# Questions at a lysine-ringed tyrosine: a nanobody against a RelE-family toxin

What stands out on this patch of the target? A tyrosine, set on a helical surface crowded with lysines and arginines. A binder here must meet an aromatic ring and a great deal of positive charge at once.

What is the target? It is a type II toxin-antitoxin system mRNA interferase toxin of the RelE/StbE family, from the Parcubacteria group. Toxins of this family cut messenger RNA and are normally held in check by a partner antitoxin.

How firm is the evidence? All structures and binding outcomes here are computed predictions; none has been measured.

Target sequence: MHILYHKDFKKDYKKAPKKVREQFKERRTLFEQDRAHPLLEDHPLKQNWQGTRSFNINCDWRVVYRLLAEGVVEIVAMGTHHQLYGK

Starting nanobody sequence: QVQLVESGGGLVQAGGSLRLSCAASRRTSSIDIMAWFRQAPGKEREFVAKIKLVTGTTTYGDSVKGRFTISRDNAEYLVYLQMDSLKPEDTAVYYCAANDDVTDSDDGSDYEYWGQGTQVTVSS

Predicted starting complex, target first:
């Protein structure tokens, strides 16, 4: 698996608490090993995020990504459930 | 909190060599890359070299390829810049910087941790 990081994700990542950034790296490793792992809750998104997918960093924080090609993933956003999906 | 401390700067004649060191106060999972940048008076900051701490993979700026070598000492949390065949154009303040592999860049805009800098002066 090859992971690319969108510039918008890099901005989200730098604003996140250090604990969350460390948890992201742990979940990134799990995601690379097994996308179907239950802790990730990997699933497609709808509406404003159509064409993307999400996996969990922790109980609140999420990663948004898209599949570009076989084995190629682009992570496009990171945030809390509220920050990403809002009102 | 990570602190970076540079040392080894000084005055040297053209054609000479210097070895800069950068010590990180501790290694955390948020630091994957250490790099050197430099800034001459009146010029923009320039990328010099970087090293990925886990793999040892190195990247160099075009103006220093073949003359400078970045390396690391994992046992002491140190990164070195060996500067050979020094030219007056290498005169600058040299900054150590550290970053995360997610926010890696060559322009330095995304680097989170910076040292205070060490002066290198190359006389003709």
């Amino acid at each position: 698996m090859h992971i690319l990081y969108h510039k918008d994700f890099k901005k989200d990542y730098k604003k996140a608490p250090k604990k969350v950034r460390e948890q992201f790296k742990e979940r990134r490793t799990l995601f690379e090993q097994d996308r179907a792992h239950p802790l990730l809750e990997d699933h497609p998104l709808k509406q404003n995020w159509q064409g993307t997918r999400s996996f969990n960093i922790n109980c609140d924080w999420r990663v948004v990504y898209r599949l570009l090609a076989e084995g190629v993933v682009e992570i496009v956003a990171m945030g809390t459930h509220h920050q990403l999906y809002g009102k | 909190q990570v602190q970076l401390v540079e040392s080894g700067g000084g005055l040297v004649q053209a054609g000479g060599s210097l070895r800069l060191s950068c010590a990180a106060s501790r290694r955390t999972s948020s630091i994957d890359i250490m790099a050197w940048f430099r800034q001459a008076p009146g010029k923009e900051r320039e990328f010099v070299a970087k090293i990925k701490l886990v793999t040892g993979t190195t990247t160099y700026g075009d103006s220093v390829k073949g003359r400078f070598t970045i390396s690391r000492d994992n046992a002491e949390y140190l990164v070195y810049l060996q500067m050979d065949s020094l030219k007056p154009e290498d005169t600058a303040v040299y900054y150590c910087a550290a970053n995360d592999d997610v926010t890696d860049s060559d322009d330095g805009s995304d680097y989170e941790y910076w040292g205070q800098g060490t002066q290198v002066t190359v006389s003709s």

How does the starting nanobody meet the site? Its residues are numbered sequentially along the chain. The tyrosine is target Y13, and binder D100, in CDR3, hydrogen-bonds to it, rests against it and forms a salt bridge with target K25. Next to it, binder D101 pairs with target R28, and V102 sits against target Y5, F9 and Y13. Binder T103 touches target Y13 and K14, while D110 and E112 form salt bridges with target K14 and R21. From CDR1, binder D32 pairs with target K25, and S29 bonds to target E22 and K25.

Each variant below is made from the current lead, which at first is this starting design.

## D101N and D110S

True or false: with D101N and D110S, both in CDR3, the binder is no longer predicted to bind the target as well as the current lead?

True; it is predicted to bind less well, so the lead stays. Before the change, binder D101 pairs with target R28 and D110 with target K14. The variant's placement is too uncertain to read new contacts. Asparagine and serine carry no charge, so lost attraction to the basic target residues is a likely reason, though the two mutations cannot be separated.

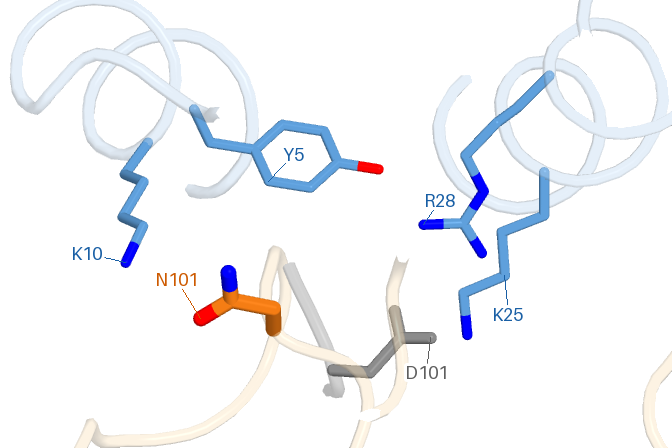
Close-up of D101N, with the old side chain in gray, the new one in orange and target residues Y5, K10, K25 and R28 in blue. The close-ups each come from a single predicted structure, whose polar contacts are dashed; the discussion ignores those that don't recur across predictions.

## S30T and D110P

Following S30T in CDR1 and D110P in CDR3, how does the binder compare with the current lead in predicted binding?

It is predicted to bind worse, and the lead is kept. Binder S30 only grazes target K25, whereas D110 holds a salt bridge with target K14. No reliable new arrangement emerges. Proline is rigid as well as uncharged, so it may disturb the loop, but the pair does not show which mutation matters more.

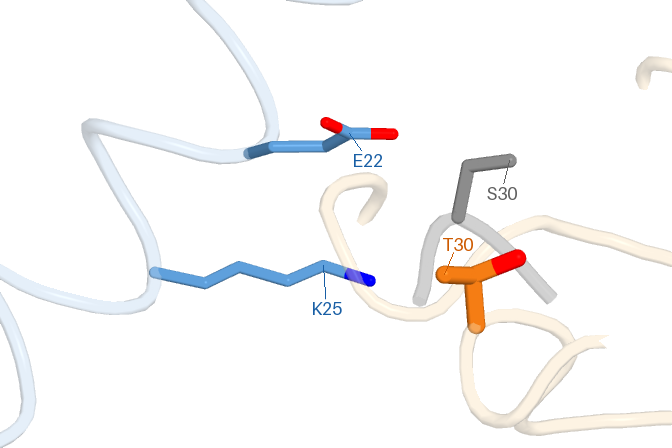
Close-up of S30T laid onto the earlier design's pose, with target residues E22 and K25.

## D100R and T103W

In what direction, if any, would D100R and T103W move predicted binding to the target?

Downward, so neither mutation is carried forward. Binder D100 is the residue that bonds to target Y13 and pairs with K25; T103 lies against target Y13 and K14. The variant's own contacts cannot be trusted. Arginine at 100 would put positive charge where a negative one met K25, which probably causes repulsion. The effect of the much larger tryptophan at 103 is not isolated.

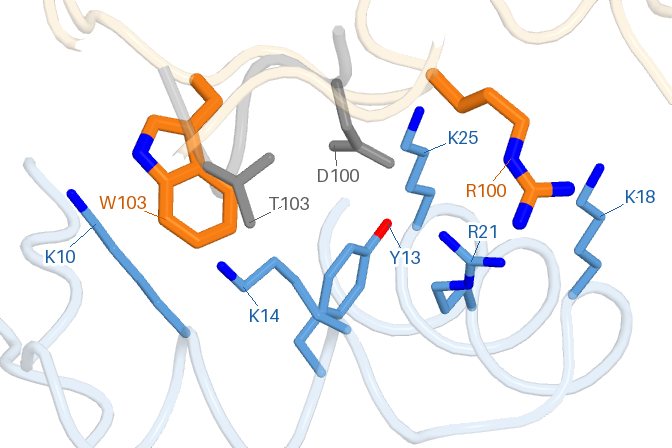
Close-up of D100R and T103W laid onto the earlier design's pose, with target residues K10, Y13, K14, K18, R21 and K25.

## S30Y and T103S

If we swap in the S30Y and T103S variant, is the binder predicted to hold onto the target any differently?

Yes, it is predicted to lose some hold, and the lead is unchanged. Binder S30 has only slight contact with target K25, while T103 rests on target Y13 and K14. Where the new side chains settle is unclear. Serine is smaller than threonine and may offer Y13 less surface, but the tyrosine at 30 could also contribute.

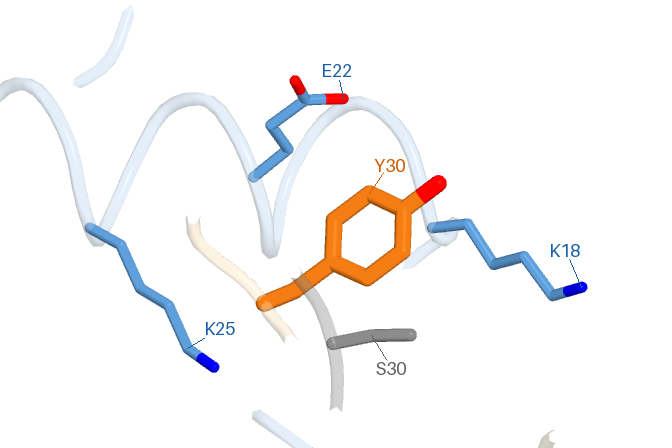
Close-up of S30Y, with target residues K18, E22 and K25.

## D110L and Y111W

Claim: the D110L and Y111W variant and the current lead are predicted to bind the target about equally. True or false?

False; the variant is predicted to bind better and becomes the current lead, carrying both mutations. Binder D110 gives up its salt bridge with target K14. In its place, L110 lies against target K10 and its backbone hydrogen-bonds to K14. Position 111, which had no steady contact, now brushes K14 as tryptophan. Elsewhere, the backbone of binder D104 gains a bond to K10, and T103 keeps Y13 but loses K14. Leucine probably suits the carbon-rich stretch of a lysine side chain, though the gain belongs to the pair.

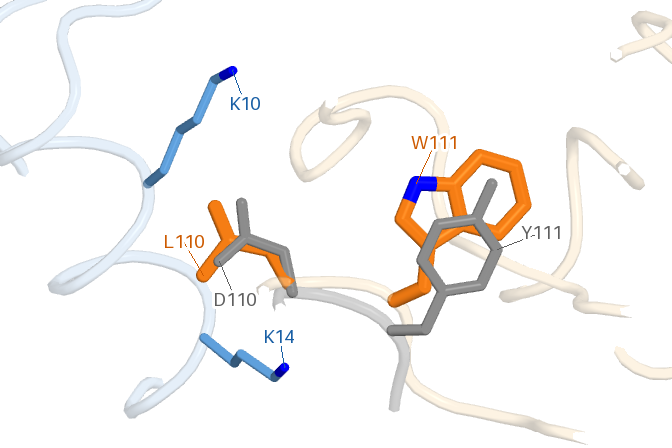
Close-up of D110L and Y111W, with target residues K10 and K14.

## D104T and L110R

True or false: with D104T and L110R, the binder is no longer predicted to bind the target as well as the current lead?

True; it is predicted to bind far less well, and the lead stands. Binder D104 reaches target K10 through its backbone, and L110 covers K10 while its backbone bonds to K14. The variant gives no dependable replacement contacts. Arginine beside two lysines likely adds repulsion, but the change at 104 may share the blame.

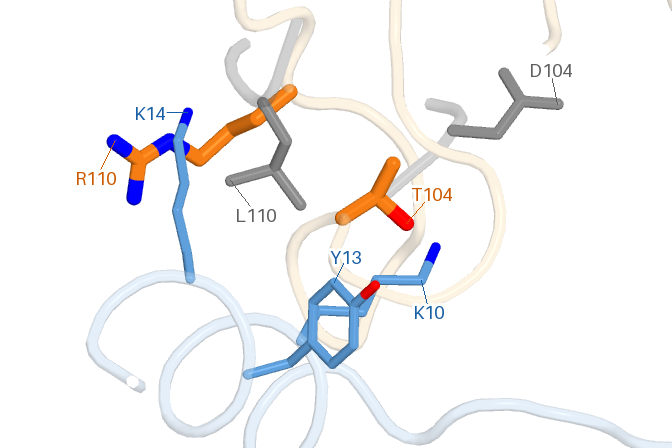
Close-up of L110R and D104T laid onto the earlier design's pose, with target residues K10, Y13 and K14.

## T103S and L110D

Following T103S and L110D, how does the binder compare with the current lead in predicted binding?

It is predicted to bind much worse, so both mutations are dropped. Binder T103 sits against target Y13, and L110 against K10. The modelled position of the variant is not firm enough to say what follows. Aspartate carries a charge that could attract lysines, yet it lacks leucine's nonpolar surface, and that may be the greater loss here. Serine at 103 also trims a contact.

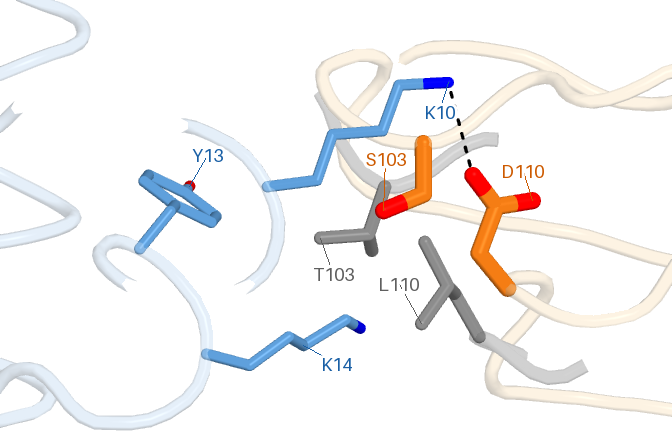
Close-up of L110D and T103S, with target residues K10, Y13 and K14.

## D100S and D101N

In what direction, if any, would D100S and D101N move predicted binding to the target?

Sharply downward, and the lead remains. In the lead, binder D100 bonds to target Y13 and pairs with K25, while D101 pairs with R28. The variant yields no trustworthy view of the new contacts. Two neighboring negative charges disappear opposite basic residues, which is the likely cost; their separate shares are unknown.

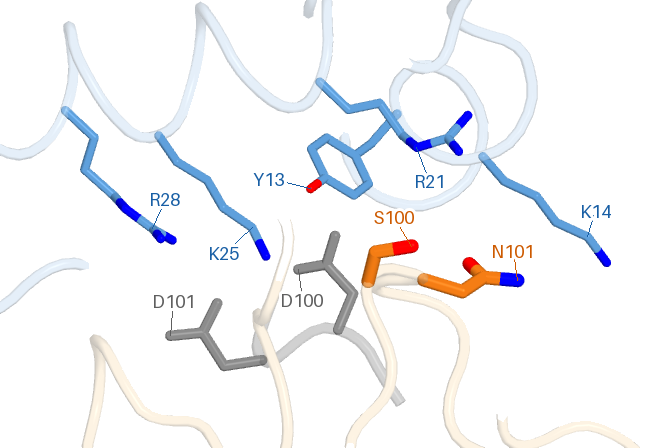
Close-up of D100S and D101N, with target residues Y13, K14, R21, K25 and R28.

## D100F and W111Y

If we swap in the D100F and W111Y variant, is the binder predicted to hold onto the target any differently?

Yes, it is predicted to lose a great deal of hold, so the lead is retained. Binder D100 has both its bond to target Y13 and its salt bridge with K25 at stake; W111 merely brushes K14. No settled pose shows what replaces them. Phenylalanine is aromatic like Y13 but cannot pair with K25's charge, a probable weakness. Restoring tyrosine at 111 may matter too.

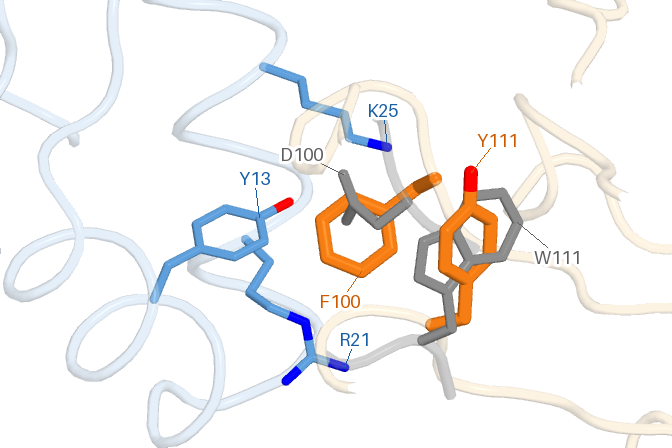
Close-up of D100F and W111Y laid onto the earlier design's pose, with target residues Y13, R21 and K25.

## T103L

Claim: the T103L variant and the current lead are predicted to bind the target about equally. True or false?

False; the variant is predicted to bind better, and it becomes the current lead with L103 added. Binder T103 touches target Y13 alone, whereas L103 spreads over K10, Y13 and K14. The backbone bond from L110 to K14 is lost. This mutation stands by itself, so the gain is its own; leucine's larger nonpolar surface is the likely reason.

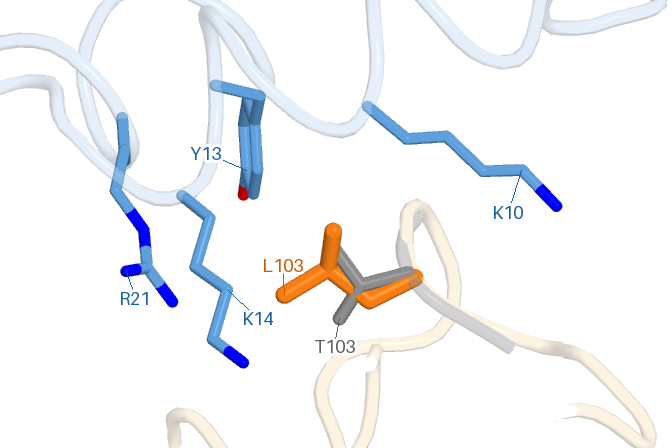
Close-up of T103L, with target residues K10, Y13, K14 and R21.

## S30E and D100E

True or false: with S30E and D100E, the binder is no longer predicted to bind the target as well as the current lead?

True; it is predicted to bind far less well, and the lead does not change. Binder S30 sits at the edge of target K18 and K25, while D100 engages Y13 and K25. The new contacts cannot be resolved. Glutamate keeps the charge at 100, so its extra length may be what fits poorly, although the new acid at 30 clouds the comparison.

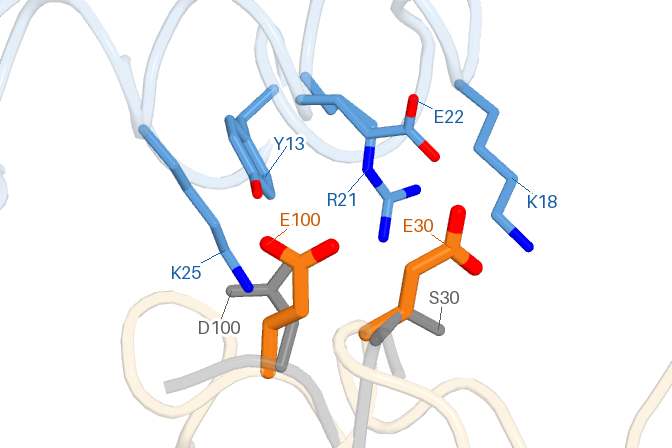
Close-up of D100E and S30E laid onto the earlier design's pose, with target residues Y13, K18, R21, E22 and K25.

## L103Q and S109L

Following L103Q and S109L, how does the binder compare with the current lead in predicted binding?

It is predicted to bind much worse, so neither mutation is kept. Binder L103 covers target K10, Y13 and K14, and the backbone of S109 bonds to K14. What the variant does instead remains uncertain. Glutamine is polar and probably makes a poorer nonpolar contact, but the bulkier residue at 109 could also be at fault.

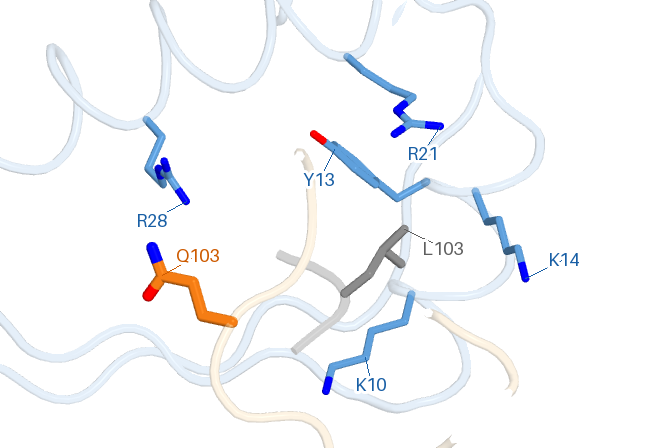
Close-up of L103Q laid onto the earlier design's pose, with target residues K10, Y13, K14, R21 and R28.

## D100G and L110V

In what direction, if any, would D100G and L110V move predicted binding to the target?

Steeply downward, leaving the lead in place. Binder D100 bonds to target Y13 and pairs with K25; L110 has only light contact with K10 and K14. The variant cannot be placed with confidence. Glycine has no side chain to replace aspartate's charge, which likely hurts, while the effect of the smaller valine is not isolated.

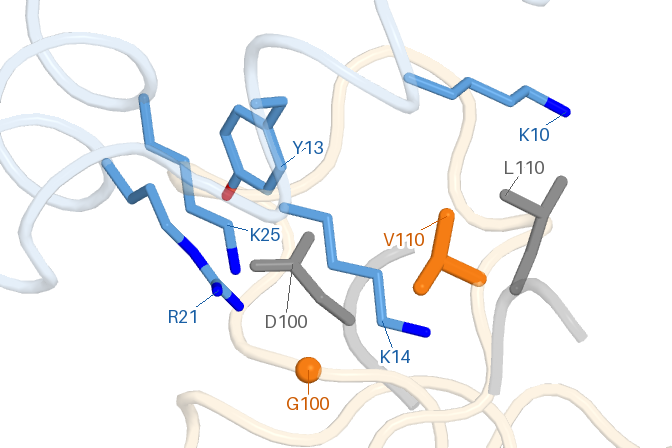
Close-up of D100G and L110V laid onto the earlier design's pose, with target residues K10, Y13, K14, R21 and K25.

## S30W and D101E

If we swap in the S30W and D101E variant, is the binder predicted to hold onto the target any differently?

Yes, it is predicted to hold on better, and both mutations join the current lead. Binder S30 only skims target K18 and K25, but W30 lies against E22. E101 preserves the salt bridge D101 made with R28, and binder E112 newly touches K14. Tryptophan's broad surface may help, though the pair shares the credit.

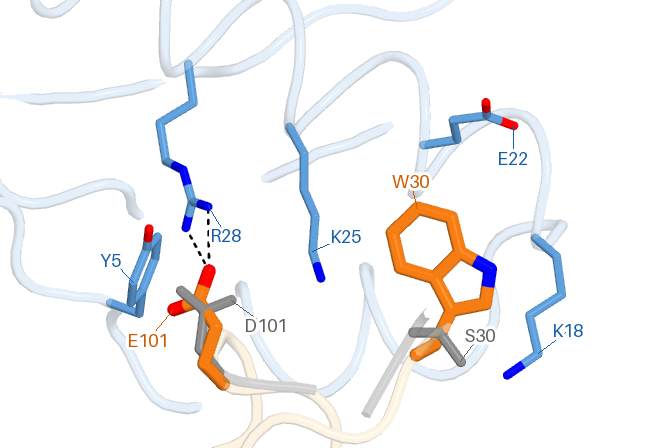
Close-up of S30W and D101E, with target residues Y5, K18, E22, K25 and R28.

## L110R and Y113L

Claim: the L110R and Y113L variant and the current lead are predicted to bind the target about equally. True or false?

False; the variant is predicted to bind far worse, and the lead holds. Binder L110 rests on target K10 and Y113 bonds to K18; their replacements make no steady contact. The whole binder shifts. W30, D32 and E101 find new bonds to K25, R28 and Y5, but W30 leaves E22, L103 leaves K10 and the S109 backbone bond to K14 breaks. Arginine's positive charge among lysines is a likely contributor.

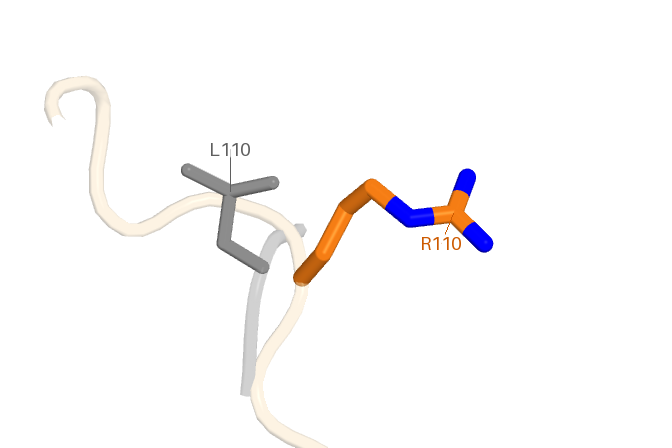
Close-up of L110R, with the old binder laid onto the new pose and no target residue near enough to be drawn.

## S105G and Y113H

True or false: with S105G and Y113H, the binder is no longer predicted to bind the target as well as the current lead?

True; it is predicted to bind less well, so the lead is kept. Binder S105 lightly meets target K10, and Y113 bonds to K18; neither replacement keeps a steady contact. Binder S29 gains a bond to E22 while W30 moves off it. Losing the polar link to K18 may explain the decline, but S105G is not ruled out.

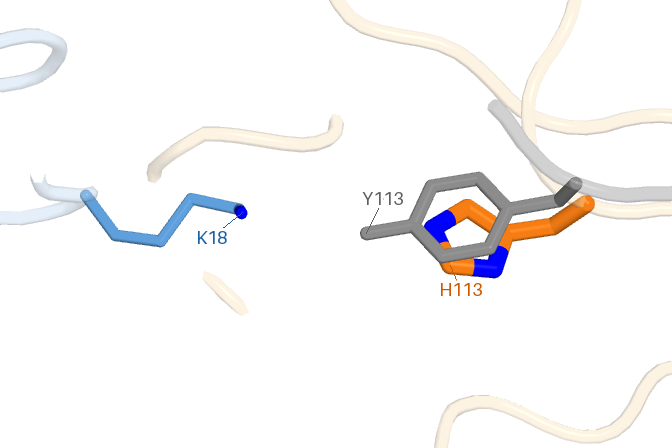
Close-up of Y113H, with target residue K18.

## T57S and G108A

Following T57S in CDR2 and G108A in CDR3, how does the binder compare with the current lead in predicted binding?

It is predicted to bind better and becomes the current lead, with both mutations included. Neither position steadily touches the target before or after. Elsewhere, binder L110 gains contact with target K11, while D32 loses its salt bridge with K25 and E112 its contact with K14. These mixed changes do not clearly explain the gain.

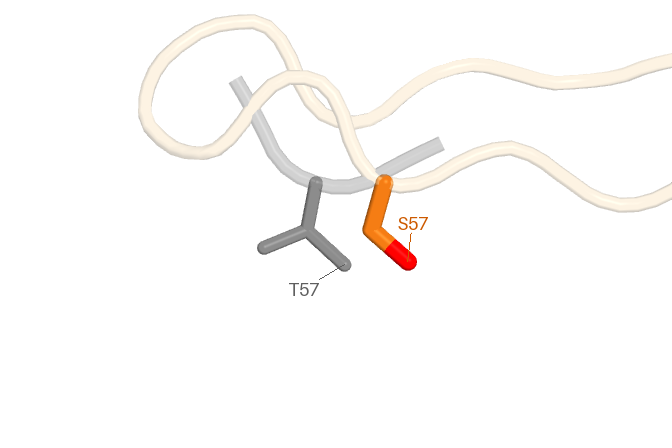
Close-up of T57S, with no target residue near enough to be drawn.

## The design that remains

Which design finishes as the overall best? The last lead, which combines S30W, T57S, D101E, T103L, G108A, D110L and Y111W. It is predicted to bind far better than the starting nanobody, and its modelled interface is confident.

Final nanobody sequence: QVQLVESGGGLVQAGGSLRLSCAASRRTSWIDIMAWFRQAPGKEREFVAKIKLVTGSTTYGDSVKGRFTISRDNAEYLVYLQMDSLKPEDTAVYYCAANDEVLDSDDASLWEYWGQGTQVTVSS

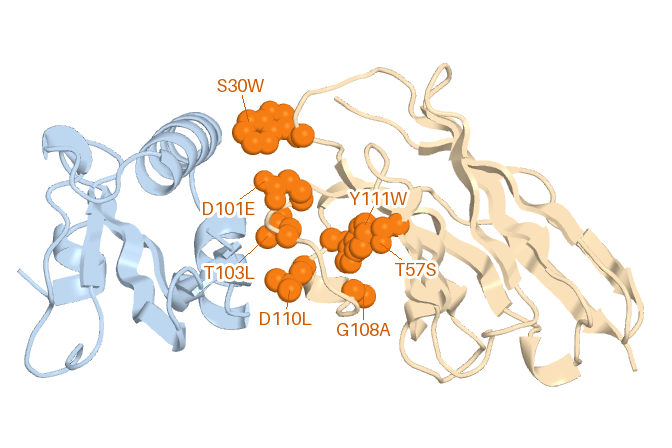
The whole final complex, with the target in pale blue, the binder in pale orange and the side chains that differ from the start as orange spheres.

## What this target wants from a binder

Which positions carry the predicted interface? Mostly CDR3. Binder D100 serves target Y13 and K25, and the predictions favor keeping aspartate: arginine, serine, phenylalanine, glutamate and glycine all accompany losses, though never alone. At 101 they favor an acid facing R28; glutamate appears in a gain, uncharged asparagine only in losses.

Where does nonpolar surface help? Most clearly at 103, where leucine over K10, Y13 and K14 improves the prediction by itself. Leucine is also favored at 110, against K10 and K11, while arginine, aspartate and valine there accompany large losses. V102, never varied, covers Y5, F9 and Y13.

What supports the edges? W30 rests on K18, R21 and E22, and tyrosine at 113 bonds to K18; both preferences come from paired mutations. Acids at 107 and 112 pair with K7 and with K18 and R21, but neither was tested by mutation.

What should be avoided? The predictions speak against positive charge at 100 and 110, and against small or polar replacements at 103. They also suggest that negative charge is not a universal answer to lysines: at 110, leucine is favored over aspartate. The benefit seen with S57 and A108 remains unexplained, so it offers no general rule.